The target was a response regulator receiver domain-containing protein from Cyclobacterium. Its site spanned several helices and neighbouring loops, mixing charged side chains with exposed hydrophobic ones.

Target sequence: MEKRIFDLGGKKLLIVDDDPVVRLLLKITLTSWKNTLFEVAADGAAALKRVATTGYDLILMDLQMPVLDGFETARAIRSGQVGISNQNIPIIAISADLSEGAKAKCLHLGIDEFLLKPLDTTTLYGSIQFQLGDRLRPGNLG

Starting antibody Fv: VH: QITLKESGPTLVKPTQTLTLTCTFSGFPLNGRGLLISWIRQPPGKALEWLASITRKGRVVYNPSLKSRLTVTKDTSKNQVVLTMTNMDPVDTATYYCARTEINGFDYWGQGTLVTVSS VL: DIQMTQSPSSLSTSVGDRVTITCRASQDINKYLAWYQQKPGKAPKLLIYDASNLQSGVASRFSGSGSGTDFTFTISSLQPEDVATYFCQQGPNYPLTFGQGTKLEIK

In silico complex, binder last:
Amino acid sequence: MEKRIFDLGGKKLLIVDDDPVVRLLLKITLTSWKNTLFEVAADGAAALKRVATTGYDLILMDLQMPVLDGFETARAIRSGQVGISNQNIPIIAISADLSEGAKAKCLHLGIDEFLLKPLDTTTLYGSIQFQLGDRLRPGNLG
Amino acid sequence: QITLKESGPTLVKPTQTLTLTCTFSGFPLNGRGLLISWIRQPPGKALEWLASITRKGRVVYNPSLKSRLTVTKDTSKNQVVLTMTNMDPVDTATYYCARTEINGFDYWGQGTLVTVSS
Amino acid sequence: DIQMTQSPSSLSTSVGDRVTITCRASQDINKYLAWYQQKPGKAPKLLIYDASNLQSGVASRFSGSGSGTDFTFTISSLQPEDVATYFCQQGPNYPLTFGQGTKLEIK
Repeated sequence: MEKRIFDLGGKKLLIVDDDPVVRLLLKITLTSWKNTLFEVAADGAAALKRVATTGYDLILMDLQMPVLDGFETARAIRSGQVGISNQNIPIIAISADLSEGAKAKCLHLGIDEFLLKPLDTTTLYGSIQFQLGDRLRPGNLG
Repeated sequence: QITLKESGPTLVKPTQTLTLTCTFSGFPLNGRGLLISWIRQPPGKALEWLASITRKGRVVYNPSLKSRLTVTKDTSKNQVVLTMTNMDPVDTATYYCARTEINGFDYWGQGTLVTVSS
Repeated sequence: DIQMTQSPSSLSTSVGDRVTITCRASQDINKYLAWYQQKPGKAPKLLIYDASNLQSGVASRFSGSGSGTDFTFTISSLQPEDVATYFCQQGPNYPLTFGQGTKLEIK
């Protein structure tokens, strides 16, 4: 009766996190959502390769990853390194830390929102819906 | 052609509130990673970043000044407004607005000198 | 706050000379350093971003290098129009901070 129906209308997400436990939890969560497509990447380099070849509607990005962290990954996307058409993909950062410094860095790198770990399903859905509604990709409507 | 222009008073008395407007043209403030920033430069001194505002109206403030600063935007007019309370002679500076991109501050207004004296 | 220290504070040299300016960050800032040129009475102009990348429309005699805490800005052959103050800026680390500048003059 109070169970919400989470439905992204066919949108495709990319999940980027180096923690296999976090990736598993997000897989379980998103699999329960209707009309929701998603893929995963274990680090920023893998994420950039996927973005270069696949059209995603939104990226969930862990900020603290080895090799290529979430800030560097976001900067590469925003600078057009993986295609001009991908520059404005919404990015929601996932962080264990809510410091004003982390928030400021996100905003300067074009990361519009961040969520505190551990993730709450209702908050996650609301944030994703808000970001998807803020910019619509023409291909995802038809 | 991308332009930004600062407008507002050039003389302010101590304790008064400064209000400056940045009017920009040649680009929409709608890109992710695109911000409008306020930066000041006291005569003969280093630049100091004051604040940056996103397309959605979120603002990041310099923590040393955040209790005195408010930045807002009016998207319909392509304007960003800086308000700074309790002005003091040490706040005398040239105030700039600038477009901020991940590469840095790529376009600047001409700046406006604001003198704070009795 | 991350302090940016430039060296030298001023420099006087001849047209055609190689100019080198350094910038030291008080903490590791990766490669996220920009260099600006500011002529008297004018707004700054972005020359270099991410330590070594030349901004569009900037002459190739300008270059930068470095990572971590130590960065170098170079003019390979000084031209008369390069007389200006040059300064570095770190970001996106909060708060964004600038070096105090290096005033470049021609003998």

Numbering is sequential along each chain rather than by an antibody scheme. Binder residues carry VH or VL, and unprefixed residues belong to the target. All structures and effects on binding are predictions, not measurements, and may be mistaken.

In the starting model, VH R32 in CDR-H1 formed salt bridges with D112 and D134, while VH I102 in CDR-H3 lay against R75, R78, S79 and L109. CDR-H2 and CDR-L3 covered the helix bearing A104, L107 and H108.

## Design 1

VH R32Q/I102E underperformed the start by a wide margin in silico and was dropped. No reliable pose emerged. Glutamine removed the charge that had paired with D112 and D134, and glutamate put an acid where isoleucine had touched L109. Either could have been responsible.

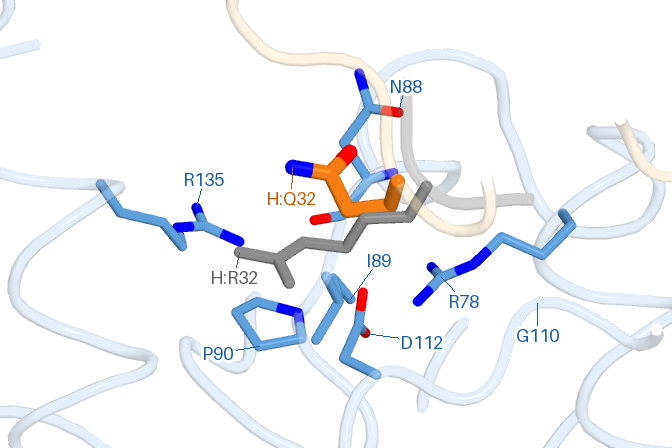
VH R32Q near R78, N88 and D112, with the old side chain gray, the new one orange and target residues blue. Only one of the repeated predictions is pictured each time, with dashes for its possible hydrogen bonds; the text goes by what most predictions agree on, which may be fewer bonds.

## Design 2

VH V60I outperformed the start in silico and became the working design. This CDR-H2 position still touched A104 and L107, and the extra methyl group probably filled that hydrophobic patch better. The gain came despite VH S52 losing its hydrogen bond to H108 and VH I102 its contact with S79.

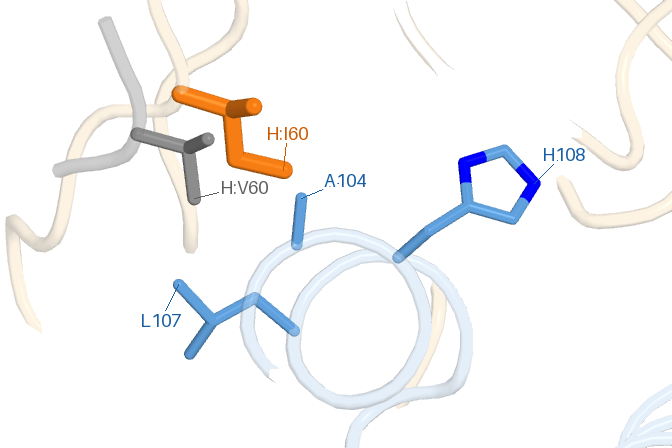
VH V60I beside A104, L107 and H108.

## Design 3

Combining VH L35M with VL Y94V gave a variant that greatly underperformed the working design in silico. Methionine retained leucine's contact with H108. In CDR-L3, however, tyrosine had both rested against H108 and hydrogen-bonded to it, whereas valine reached only A104. That shorter reach was the likelier cause, although neither change was tested alone.

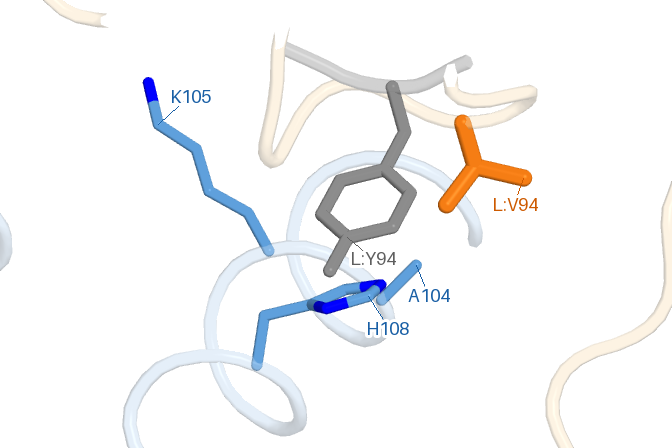
VL Y94V with A104, K105 and H108.

## Design 4

In silico, VH N30H/I102Y underperformed the working design. VH position 30 only grazed the target with either side chain. Tyrosine kept the backbone hydrogen bond to R75 and touched R78 and S79, but lost isoleucine's packing against R75 and L109, suggesting that the ring fitted less well.

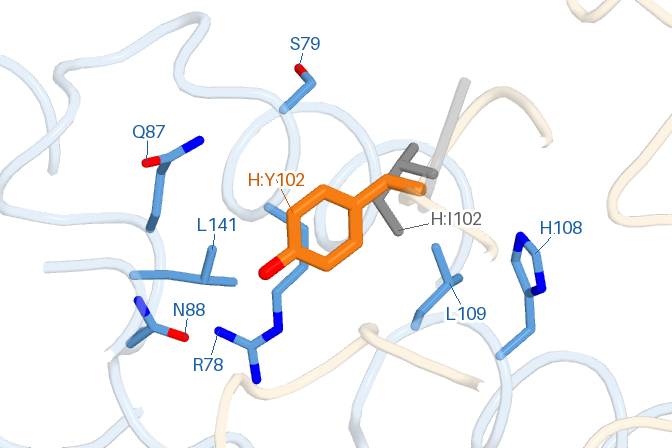
VH I102Y among R78, S79 and L109.

## Design 5

VH E101L with VL Y32F underperformed in silico. Leucine, like glutamate, hardly reached H108. Phenylalanine in CDR-L1 stayed against R75 and also met E72. Nearby CDR-H2 gained contacts, including a salt bridge from VH K56 to D112, while VH I60 left A104. These mixed shifts did not explain the decline.

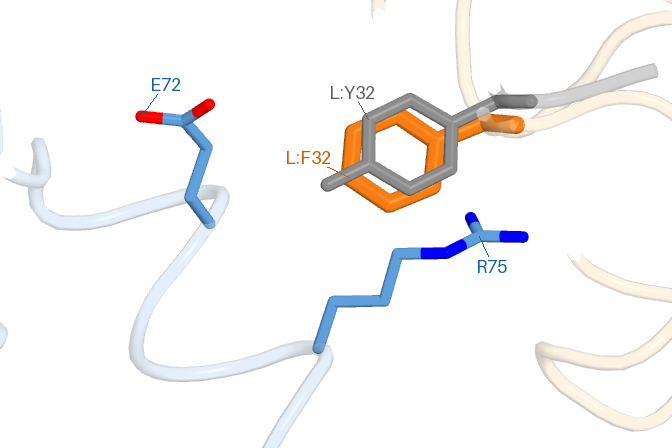
VL Y32F next to E72 and R75.

## Design 6

With VH R32D/I102Q, the binder severely underperformed in silico. It could not be placed on the target with confidence. Arginine had paired with D134 and hydrogen-bonded to N88 and Q131, whereas a short aspartate might be repelled by D134. Glutamine also made the position facing L109 polar, so the blame could not be assigned.

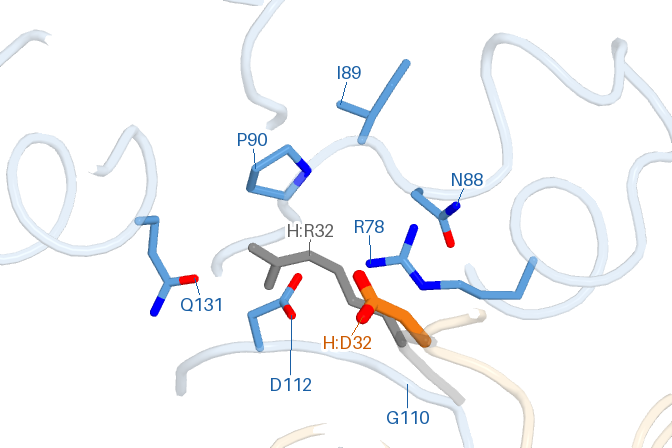
VH R32D near R78, N88, D112 and Q131.

## Design 7

VH G31A with VL Y32E roughly matched the working design in silico and was not kept. Alanine remained at the fringe near N88, and glutamate lay against R75 as tyrosine had. An aromatic ring therefore seemed dispensable there, perhaps because an acid also suits a neighbouring arginine.

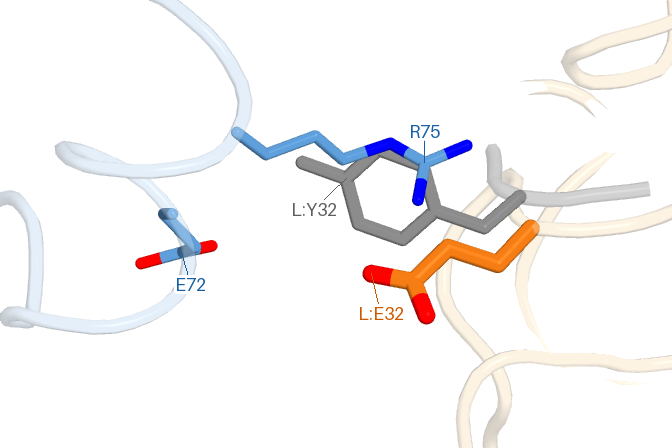
VL Y32E beside E72 and R75.

## Design 8

The pairing of VH I102R and VL P92K heavily underperformed in silico. No dependable pose was found. Isoleucine had sat against R75 and R78, and proline had skimmed K105, so both changes brought positive charge toward basic residues. Repulsion was plausible, particularly at the closely packed VH position.

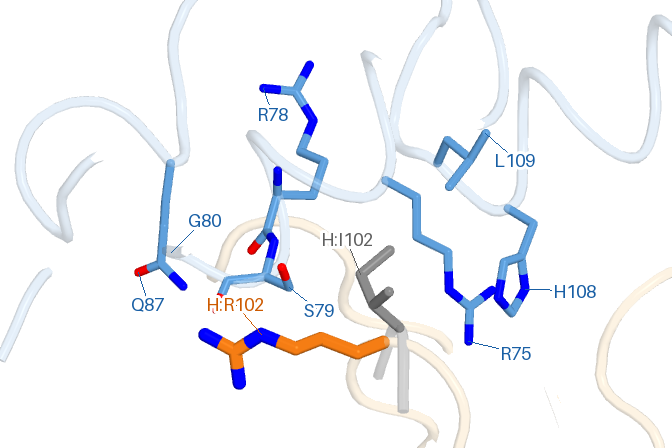
VH I102R laid onto the earlier design's pose, with R75, R78, S79 and L109.

## Design 9

VH G33A with VL Y94M outperformed the working design in silico, and both changes were carried forward. Where glycine had made little contact, alanine in CDR-H1 nestled against R78 and L109. Methionine gave up tyrosine's hydrogen bond but still covered A104 and H108. Improved nonpolar fit at either position may have outweighed the loss of VH L35's contact with H108 and VH R55's salt bridge to D112.

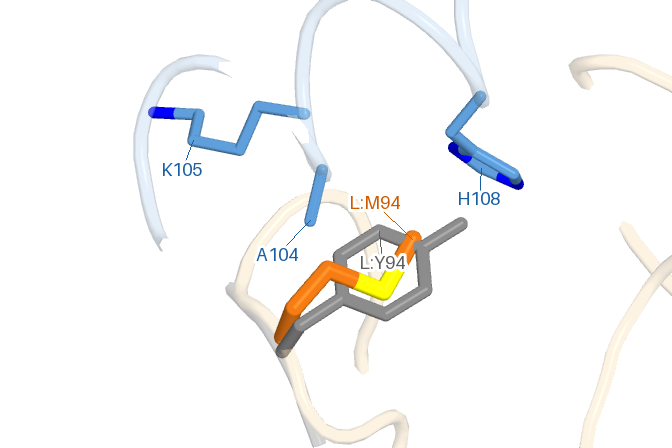
VL Y94M with A104, K105 and H108.

## Design 10

Against the updated working design, VH R32I with VL P92R underperformed sharply in silico. Isoleucine still touched R78 and N88 but lacked arginine's hydrogen bonds and its salt bridge to D134. VL R92 paired with E72 while sitting close to the like-charged K105. The lost polar network probably mattered, though repulsion may have contributed.

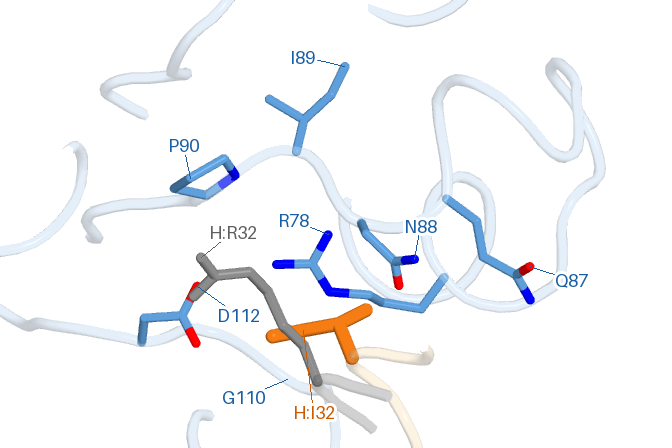
VH R32I among R78, N88, P90 and D112.

## Design 11

VH N30D/I102P came out about level in silico, leaving the working design unchanged. Aspartate lost asparagine's contact with L141. Proline preserved the backbone hydrogen bond to R75 and the packing against R75 and L109, trading S79 for R78. Another compact nonpolar residue could apparently serve here.

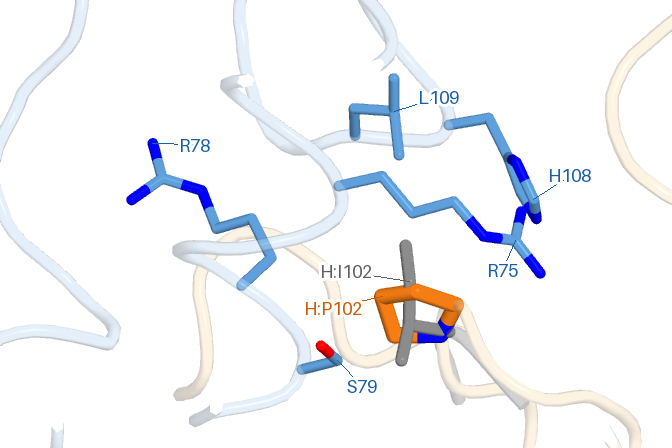
VH I102P beside R75, R78, S79 and L109.

## Design 12

The VH A33V/I102E variant underperformed by a large margin in silico. Its pose was uncertain. Valine may have crowded alanine's space by R78 and L109. Alternatively, glutamate may have been too polar to replace isoleucine despite the nearby arginines, which would agree with design 1.

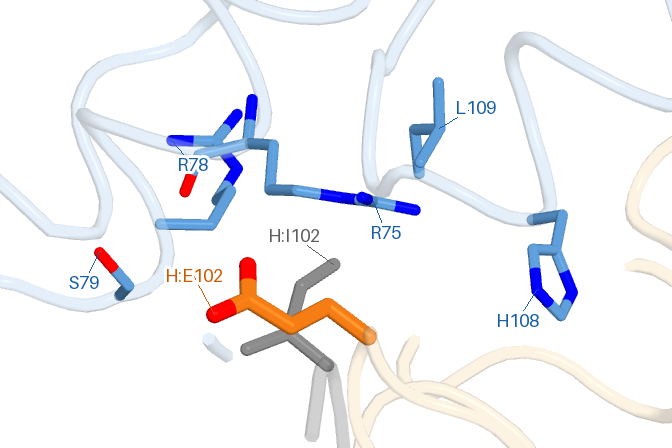
VH I102E near R75, R78 and L109.

## Design 13

In silico, VL P92K/M94V greatly underperformed the working design. Lysine only brushed K105, where proline had been resting, and valine kept A104 but lost H108. The pose shifted, and VH R32 lost its contacts with P90 and the N88 backbone. As in design 3, valine looked too short, although the lysine's share was not isolated.

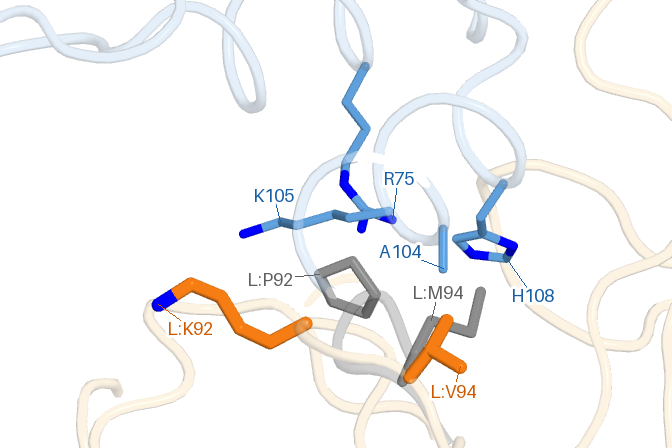
VL P92K/M94V with R75, A104, K105 and H108.

## Design 14

VH N103F with VL P92K outperformed the working design in silico and replaced it. Asparagine in CDR-H3 had made no consistent contact, whereas phenylalanine leaned on S79. Lysine scarcely met E72 and K105, but hydrogen bonds appeared from VL Y32 to E72 and from the VL G91 backbone to R75. Neither change could be credited alone. Still, the lysine's presence here suggested that its partners drove the losses in designs 8 and 13.

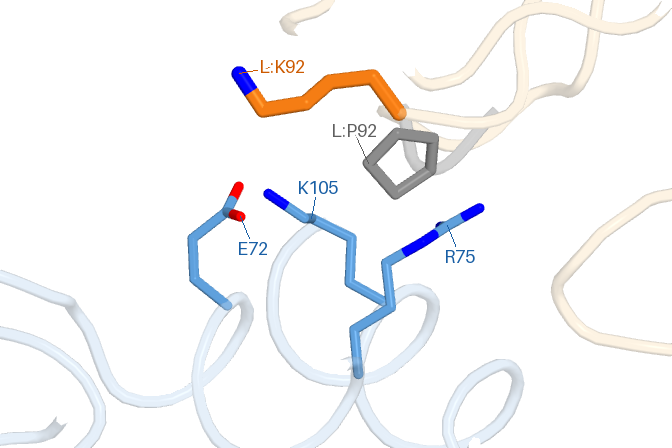
VL P92K near E72, R75 and K105.

## What the predictions favored

Design 14 was the best overall and far outperformed the start in silico. It carried VH G33A/V60I/N103F and VL P92K/Y94M.

Final sequence: VH: QITLKESGPTLVKPTQTLTLTCTFSGFPLNGRALLISWIRQPPGKALEWLASITRKGRVIYNPSLKSRLTVTKDTSKNQVVLTMTNMDPVDTATYYCARTEIFGFDYWGQGTLVTVSS VL: DIQMTQSPSSLSTSVGDRVTITCRASQDINKYLAWYQQKPGKAPKLLIYDASNLQSGVASRFSGSGSGTDFTFTISSLQPEDVATYFCQQGKNMPLTFGQGTKLEIK

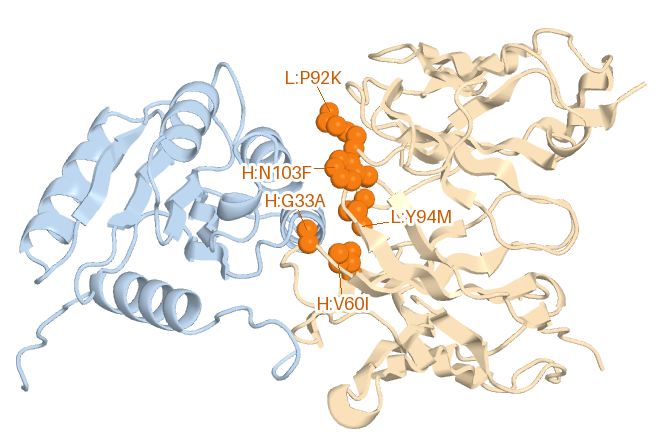
The final complex, with the target pale blue, the binder pale orange and side chains that differ from the start as orange spheres.

The predictions favored long basic side chains facing D112 and D134, supplied by VH R32, R55 and K56. Around R75, R78, S79 and L109 they favored nonpolar packing: a small alanine at VH 33, a compact isoleucine or proline at VH 102, and possibly an aromatic ring at VH 103. The helix bearing A104, L107 and H108 suited hydrophobic residues with enough reach, namely VH I60 and VL M94. Polar contacts completed the modelled interface, with VL D50 pairing with R75, and VL N30 and VL Y32 hydrogen-bonding to E72.

The changes to avoid, all inferred from paired substitutions, were replacing VH R32, putting a charged, polar or bulky aromatic residue at VH 102, and shortening VL 94 until it no longer reached H108.